The surface this binder covers is built largely from helices, with a strand and nearby loops completing it. Leucine, valine, alanine and tyrosine side chains lie there among positively charged lysines and an arginine. It belongs to a 4Fe-4S binding protein from Chloroflexota, and the sequence shown may be just one domain of it.

Target: MKFLAHKQEICDGCRKCEEVCSQLYFKTTDRNYSAIRINNNFNTYHAKKCTQCGECINMCTANAIYRDRNGVVRIDKKLCVGCMGCVGFCTELVMFYNDDQPTPFKCVACGACVKACPKHALEILVSQA

Starting nanobody: QVQLVESGGGLVRPGGSLRLSCAASGSSSTFDLMGWYRQAPGKQRELVARIFSYGETDYADSVKGRFTISRDNAKNAVYLQMNSLKPEDTAVYYCNALLVTETLPEYWGQGTQVTVSS

Co-folded model of the target and the binder:
């Protein structure tokens, strides 16, 4: 199972990862379009991003959510009907949407933020499922 | 110095097909995103199709089912197979590539003309 991991002890909260994610996928610097979100809790920086747990797969009545061969949970945009039920279902609150987009979005462990992080606080890991 | 060079444009009758190619030079890194945009006279440039280095694709609604984007990561090349062409597909087609670094450099080709006319 491929997923994004965050080393909070190294992270300085610069939010470059949010900017890169939003620019790569949506051509905007608006951080509401980032699938990774950095939260500051008393100067400790936590990254919110999809854990690839897959619990949303079975709740999608359109059968649009599936796990690929690398264990990454994906949304088939051809099958998604835009009901946004998975956004409310996600217990980690890392399934996102914006009103101008027809489908929700989440981290797909692409590694772009890893390449861009100046502190090297991010990495792509693989676990046995 | 990265350069994107398009090829494969031309004149074709309605219902015909063309295959566009774009090759990159001057980059040792695989582009994270490559794609095709088009601009018809008097209109804004619009996304036609894009493909990520990990293979996910997005298409404009107007071309879904007719156009197929693909890429060769080893060559830093991107291709657009255009089937069932219509007069409204007439435009200059631009290759686009984005490399994820701290600066997120974005590159554009010079464009290739596609004309669909009887």
């Amino acid at each position: 199972m491929k997923f994004l991991a965050h080393k909070q002890e190294i992270c300085d909260g610069c939010r470059k990862c949010e900017e890169v994610c939003s620019q790569l996928y949506f051509k905007t610097t608006d951080r509401n379009y980032s699938a990774i979100r950095i939260n500051n809790n008393f100067n400790t920086y936590h990254a919110k991003k999809c854990t690839q747990c897959g619990e949303c797969i079975n709740m999608c009545t359109a059968n649009a959510i599936y796990r690929d061969r690398n264990g990454v949970v994906r949304i088939d945009k051809k099958l998604c009907v835009g009901c946004m039920g998975c956004v409310g279902f996600c217990t980690e609150l890392v399934m996102f949407y914006n009103d101008d987009q027809p489908t929700p979005f989440k981290c797909v462990a692409c590694g772009a933020c890893v390449k861009a992080c100046p502190k090297h606080a991010l990495e792509i890991l693989v676990s046995q499922a | 110095q990265v350069q994107l060079v398009e090829s494969g444009g031309g004149l074709v009758r309605p219902g015909g097909s063309l295959r566009l190619s774009c090759a990159a030079s001057g980059s040792s890194s695989t582009f994270d995103l490559m794609g095709w945009y088009r601009q018809a006279p008097g209109k804004q440039r619009e996304l036609v199709a894009r493909i990520f280095s990990y293979g996910e694709t997005d298409y404009a609604d107007s071309v879904k089912g007719r156009f197929t984007i693909s890429r060769d990561n080893a060559k830093n090349a991107v291709y657009l197979q255009m089937n069932s062409l219509k007069p409204e597909d007439t435009a200059v087609y631009y290759c686009n590539a984005l490399l994820v670094t701290e600066t997120l450099p974005e590159y554009w080709g010079q464009g290739t003309q596609v004309t669909v006319s009887s």

Residues are numbered sequentially along each chain, not by an antibody scheme. Every structure here is modelled, and every verdict on binding is a prediction drawn from that model, not a measurement. Each round mutates the working design, the best so far, and is judged against it.

Problem: Round 1 makes V100R in the binder's CDR3 loop. What follows?

Solution: The calculation strongly disfavors it. Val100 packs against the target's Leu24, Ala112 and Lys115, whereas the arginine variant has no reliable pose. A long, positive side chain probably fits poorly in a largely nonpolar spot beside a lysine.

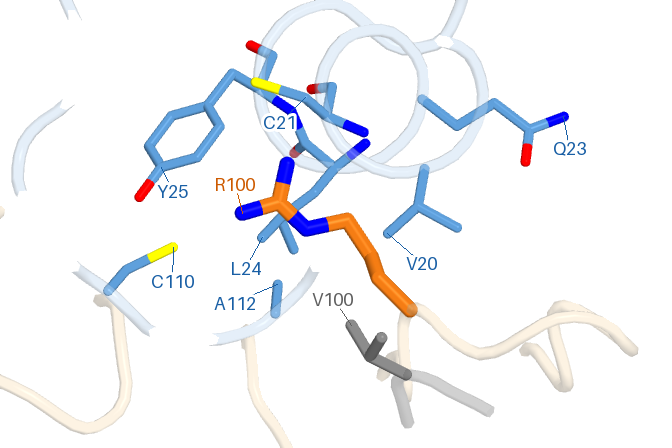
V100R overlaid on the earlier pose near target Leu24 and Ala112, with the old side chain gray, the new one orange and target residues blue. The close-ups each come from a single predicted structure, whose polar contacts are dashed; only those that persist from model to model count as bonds in the text.

Problem: How does L98G, also in CDR3, fare in round 2?

Solution: It ranks far lower. Leu98 only grazes the target's Leu24 and Lys27, yet with glycine the model cannot place the binder confidently. So light a contact hardly explains the drop; the side chain may also help hold CDR3 in shape.

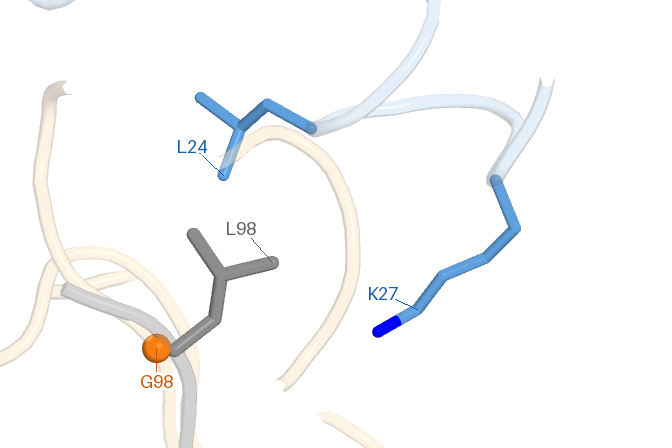
L98G overlaid on the earlier pose, with target Leu24 and Lys27.

Problem: Round 3 tries T101V in CDR3. What does replacing a hydroxyl with a methyl do?

Solution: The modelled interface improves, and T101V enters the working design. Thr101 brushes the target's Val20 and Ala116; valine brushes Lys115 and Ala116. The binder's Val100 gains packing on Val20 and a backbone hydrogen bond to Lys115, while its Leu104 leaves Val20. The benefit may come from this resettling of the loop.

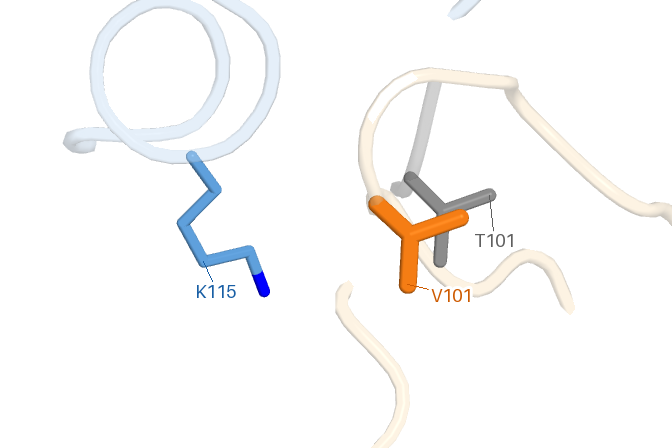
T101V beside target Lys115.

Problem: Round 4 pairs D32E in CDR1 with E106W in CDR3. How does the pair rank?

Solution: Much lower. Asp32 forms a salt bridge with the target's Lys115, and Glu106 with Lys27, but the variant yields no trustworthy pose. Glutamate keeps the charge at a longer reach, while tryptophan trades charge for bulk. Either or both could be responsible.

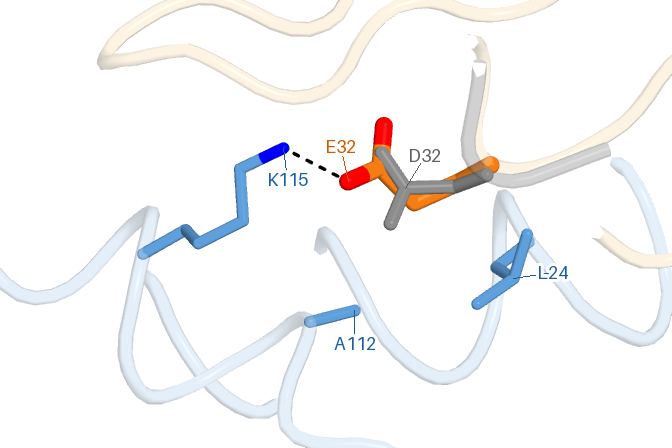
D32E with target Leu24, Ala112 and Lys115.

Problem: What comes of E102Y, in CDR3, in round 5?

Solution: By the model, the variant is far less likely to bind, and its placement is uncertain. Glu102 has a backbone hydrogen bond with the target's Lys16, which tyrosine could in principle keep. The contacts therefore leave the result unexplained, though losing a negative charge near a positive surface may matter.

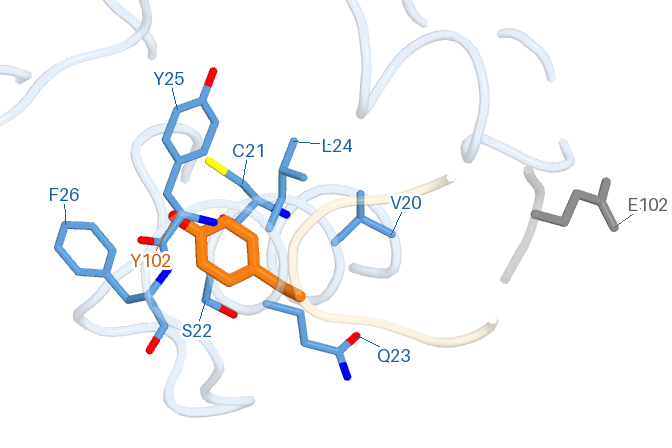
E102Y overlaid on the earlier pose, near target Val20, Gln23, Leu24 and Tyr25.

Problem: Round 6 makes F52I in CDR2. What happens when a ring becomes a branched chain?

Solution: The change is computed to be highly unfavorable. Phe52 rests against the target's Tyr25, and no dependable pose emerges with isoleucine. Both residues are hydrophobic, so the flat aromatic face is probably what suits this spot.

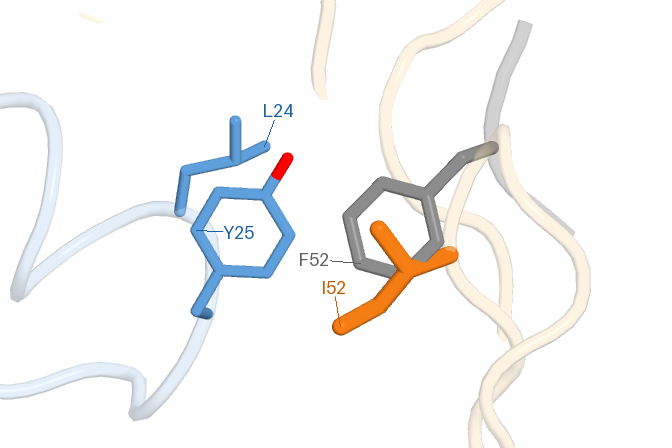
F52I with target Leu24 and Tyr25.

Problem: In round 7, CDR2 receives R50F. What is the verdict?

Solution: The modelled interface deteriorates sharply. Arg50 hydrogen-bonds to the backbone of the target's Tyr25. A phenylalanine side chain cannot donate that bond, which may be why the variant finds no convincing pose.

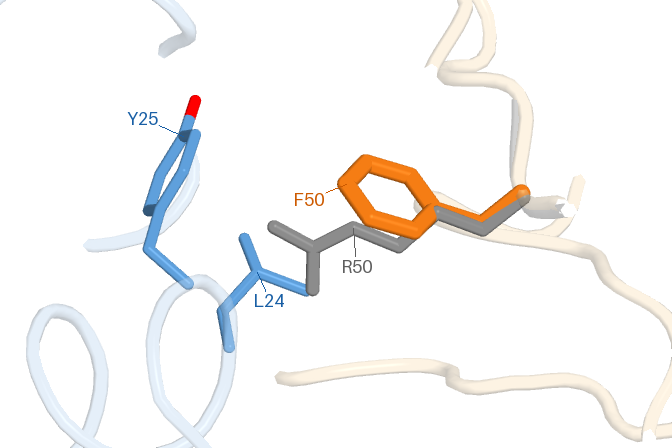
R50F overlaid on the earlier pose, with target Leu24 and Tyr25.

Problem: Round 8 combines D32Y in CDR1 with L98H in CDR3. Where does this variant stand?

Solution: Far below the working design, with no reliable pose. Tyrosine cannot reproduce Asp32's salt bridge to the target's Lys115, and histidine puts a polar ring where Leu98 lightly meets Leu24 and Lys27. The two effects cannot be separated.

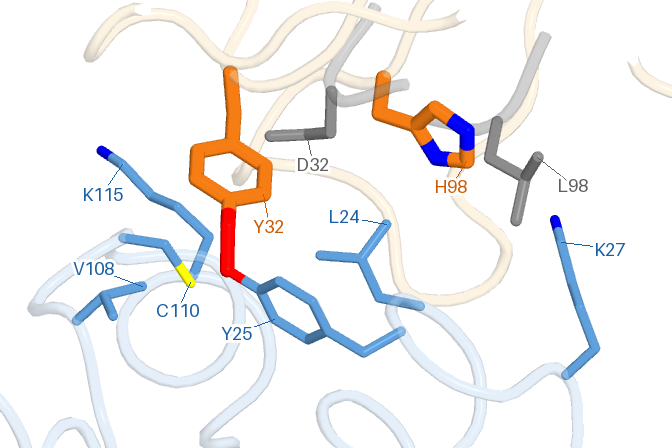
D32Y and L98H with target Leu24, Lys27 and Lys115.

Problem: What does V101D do in CDR3 in round 9?

Solution: It is heavily disfavored by the calculation. Val101 skims the target's Lys115 and Ala116, but aspartate makes no lasting contact. The binder shifts, and its Tyr54 loses its packing on the target's Arg74. A nearby lysine does not guarantee a salt bridge, and this position seems to prefer an uncharged, branched residue.

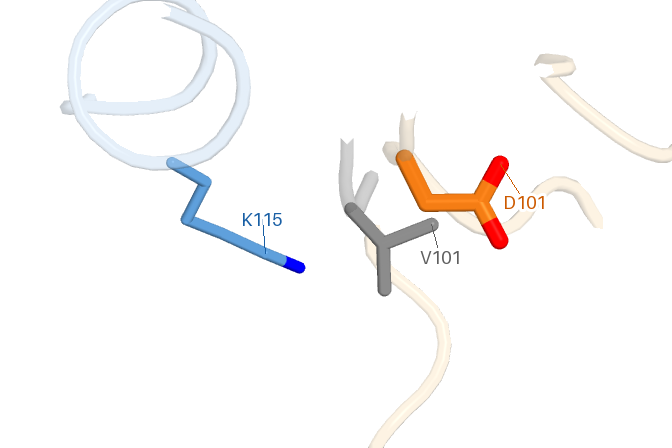
V101D beside target Lys115.

Problem: Round 10 makes L99R and V101T, both in CDR3. How do they fare together?

Solution: They rank much lower. Neither leucine nor arginine at 99 steadily touches the target, and Thr101 grazes only Ala116. The binder's Leu104 regains the target's Val20, but hydrogen bonds are lost from framework Tyr37 to Lys27 and from the Val100 backbone to Lys115. Undoing round 3 may explain part of the drop, and arginine may disturb the loop indirectly.

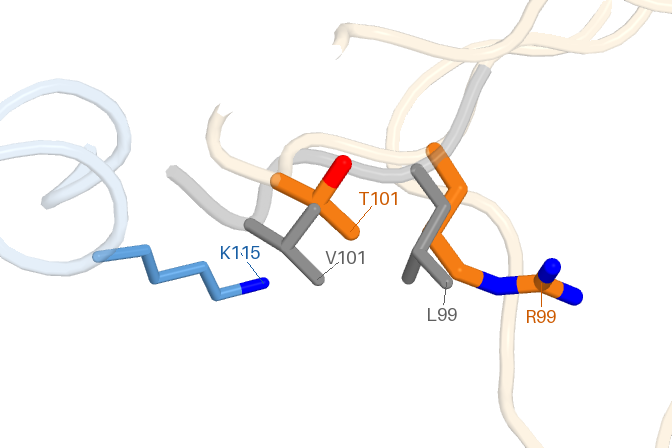
L99R and V101T with target Lys115.

Problem: Round 11 puts L104Y into CDR3. What does the larger side chain do?

Solution: The variant is less likely to bind, by the model. Leu104 packs on the target's Gln23 and Leu24. Tyrosine hydrogen-bonds to Glu19 and packs on Glu19, Val20 and Gln23, but leaves Leu24, and the binder's Tyr37 loses its bond to Lys27. The new contacts apparently do not repay those losses.

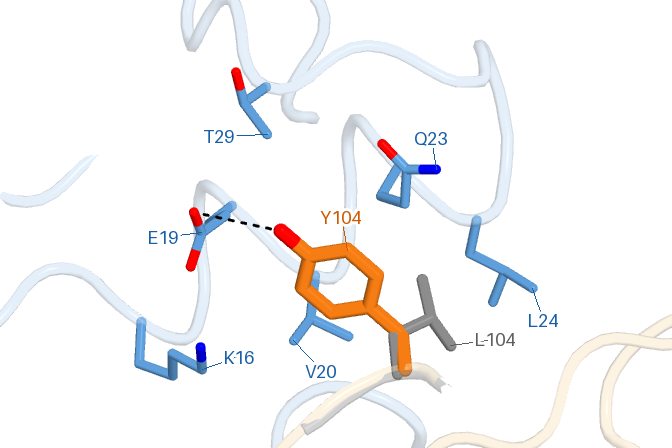
L104Y with target Glu19, Val20, Gln23 and Leu24.

Problem: What is the effect of L98I, in CDR3, in round 12?

Solution: The calculation favors it, and L98I joins T101V in the working design. Isoleucine touches the target's Leu24 and Lys27 as lightly as leucine does, while packing on Val20 passes from the binder's Val100 to Leu104. These contacts offer no clear explanation; branching nearer the backbone may steady the loop.

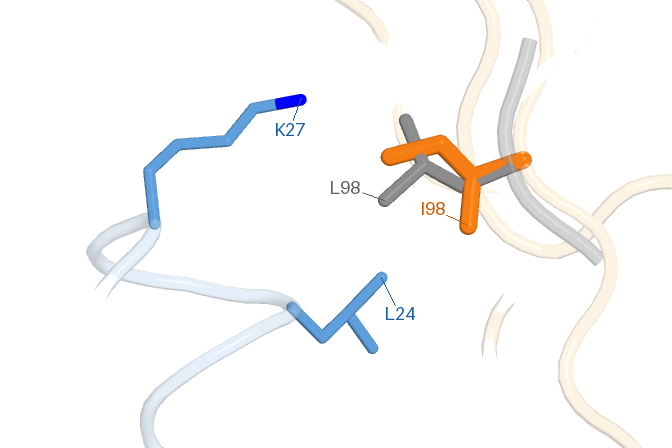
L98I with target Leu24 and Lys27.

Problem: Round 13 tries V100M in CDR3. How does a longer nonpolar residue compare?

Solution: It ranks far lower, and the pose becomes unreliable. Val100 packs on the target's Leu24, Ala112 and Lys115, with a backbone hydrogen bond to Lys115. Since both methionine and arginine fare badly here, limited room is a likelier common cause than charge.

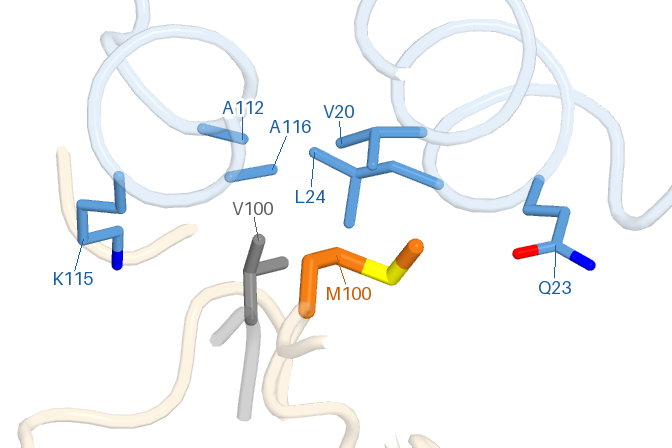
V100M with target Val20, Leu24, Ala112 and Lys115.

Problem: What happens with F52L in CDR2 in round 14?

Solution: The modelled interface deteriorates greatly. In this working design Phe52 lies against the target's Leu24 and Tyr25, and leucine leaves the binder without a settled position. Together with round 6, this points to a need for the ring's size and shape.

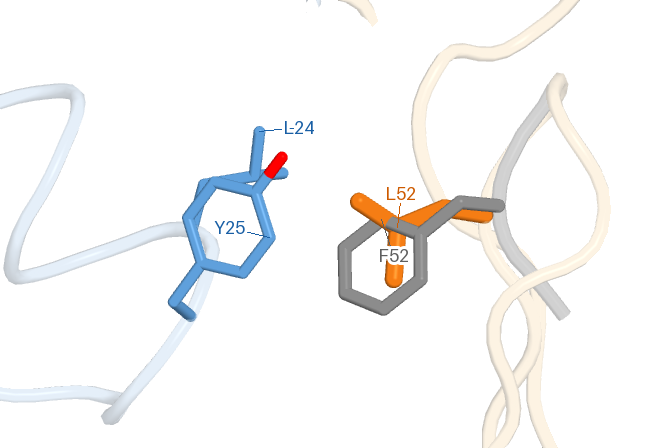
F52L with target Leu24 and Tyr25.

Problem: Round 15 makes L104I in CDR3. How does leucine's isomer do here?

Solution: It is computed to be unfavorable. Leu104 spans the target's Val20, Gln23 and Leu24, while isoleucine keeps only Val20 and Gln23. Tyrosine also misses Leu24, which suggests that reaching it is leucine's advantage.

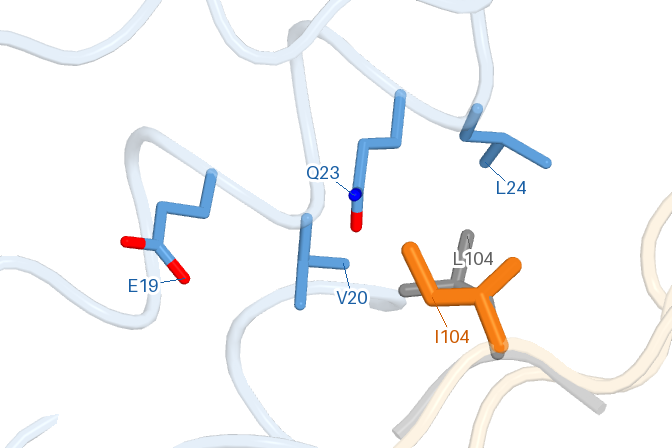
L104I with target Val20, Gln23 and Leu24.

Problem: Round 16 removes a hydroxyl from CDR2 with Y54F. What results?

Solution: The variant ranks lower. Tyr54 hydrogen-bonds to the target's Tyr25 and packs on Arg74, Val108 and Cys110. Phenylalanine packs on Tyr25, Arg74 and Cys110, but gives up the hydrogen bond and Val108. The hydroxyl probably helps seat the ring.

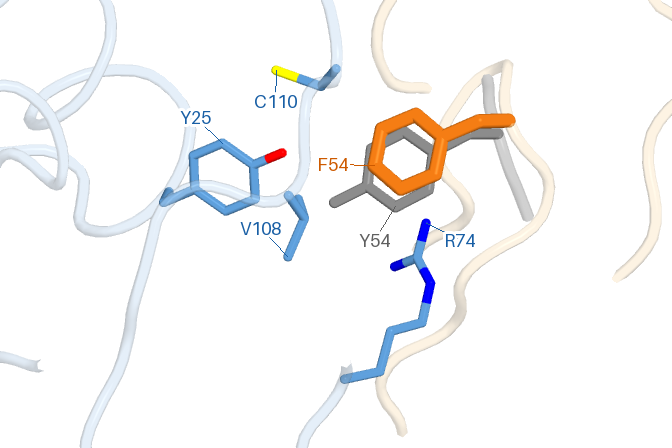
Y54F with target Tyr25, Arg74, Val108 and Cys110.

Problem: In round 17, D32Y in CDR1 accompanies L104Y in CDR3. What does the model predict?

Solution: Binding becomes much less likely, and no confident placement is found. The mutations replace Asp32, the salt-bridge partner of the target's Lys115, and Leu104, which covers Val20, Gln23 and Leu24. L104Y alone costs less in round 11, hinting that D32Y adds harm, although the working design has since changed.

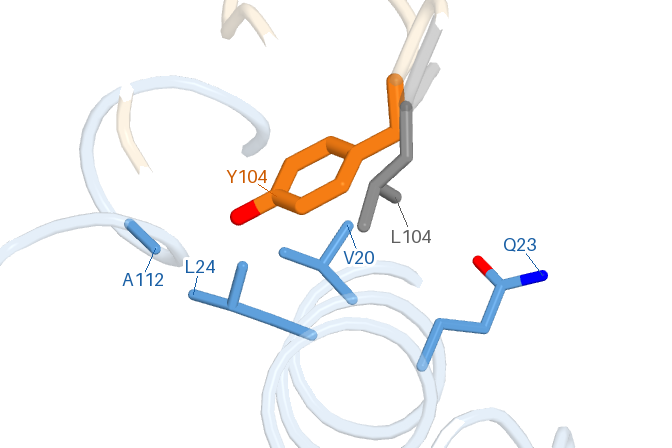
L104Y overlaid on the earlier pose, with target Val20, Gln23 and Leu24.

Problem: Round 18 makes V101T and P105T in CDR3. How does this pair compare?

Solution: The modelled interface improves, and both mutations are kept. Thr101 grazes the target's Lys115 and Ala116, as valine does, and neither residue at 105 makes steady contact. The binder's Ile98 now packs on Leu24 and its Val100 on Val20, while Phe52 and Val100 leave Leu24 and Glu102 loses its backbone bond to Lys16. Removing proline may let the loop resettle, but neither mutation can be credited alone.

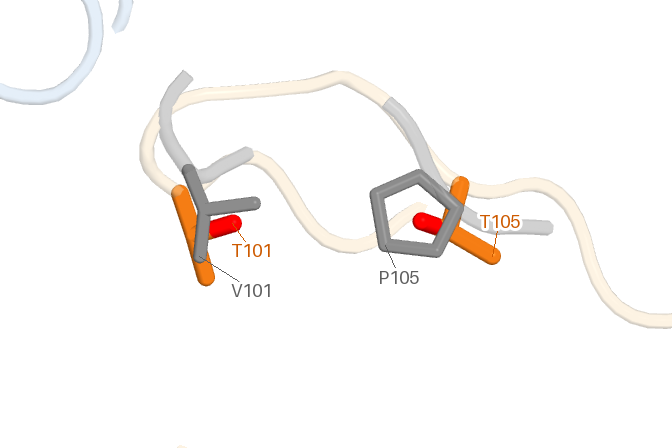
V101T and P105T, with no target residue close enough to be drawn.

The design from round 18 is the best overall. It ranks far above the start, and its predicted interface is confident. Because position 101 is threonine again, it differs from the start only by L98I and P105T.

Final nanobody: QVQLVESGGGLVRPGGSLRLSCAASGSSSTFDLMGWYRQAPGKQRELVARIFSYGETDYADSVKGRFTISRDNAKNAVYLQMNSLKPEDTAVYYCNAILVTETLTEYWGQGTQVTVSS

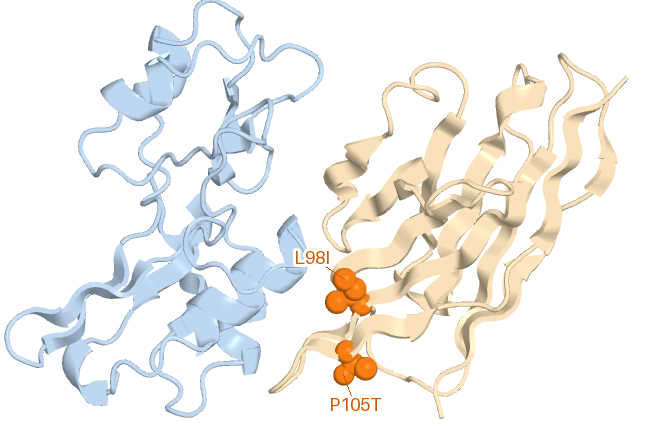
The final complex, with the target pale blue, the binder pale orange and the side chains that differ from the start as orange spheres.

Against this target, the predictions favor closely fitted nonpolar side chains over the helical patch around Val20, Leu24 and Ala112. On the binder, that means a compact valine at 100, leucine at 104 and isoleucine at 98, alongside Leu33. Around the target's Tyr25, they favor an aromatic ring at binder position 52, a tyrosine with its hydroxyl at 54, and Arg50 bonding to the backbone.

Acidic binder residues meet the surrounding positive charges in the model: Asp32 pairs with Lys115, Glu106 with Lys27, Glu56 with Arg74 and Lys77, and Asp58 with Lys77. Framework Tyr37 also hydrogen-bonds to Lys27. These are sensible to keep, although none is mutated on its own.

The predictions argue against longer side chains at binder position 100, aliphatic replacements at 52, phenylalanine at 50 or 54, glycine at 98, aspartate at 101, tyrosine at 102, and tyrosine or isoleucine at 104. They favor preserving the main contacts and making modest changes at CDR3 positions that touch the target lightly or not at all.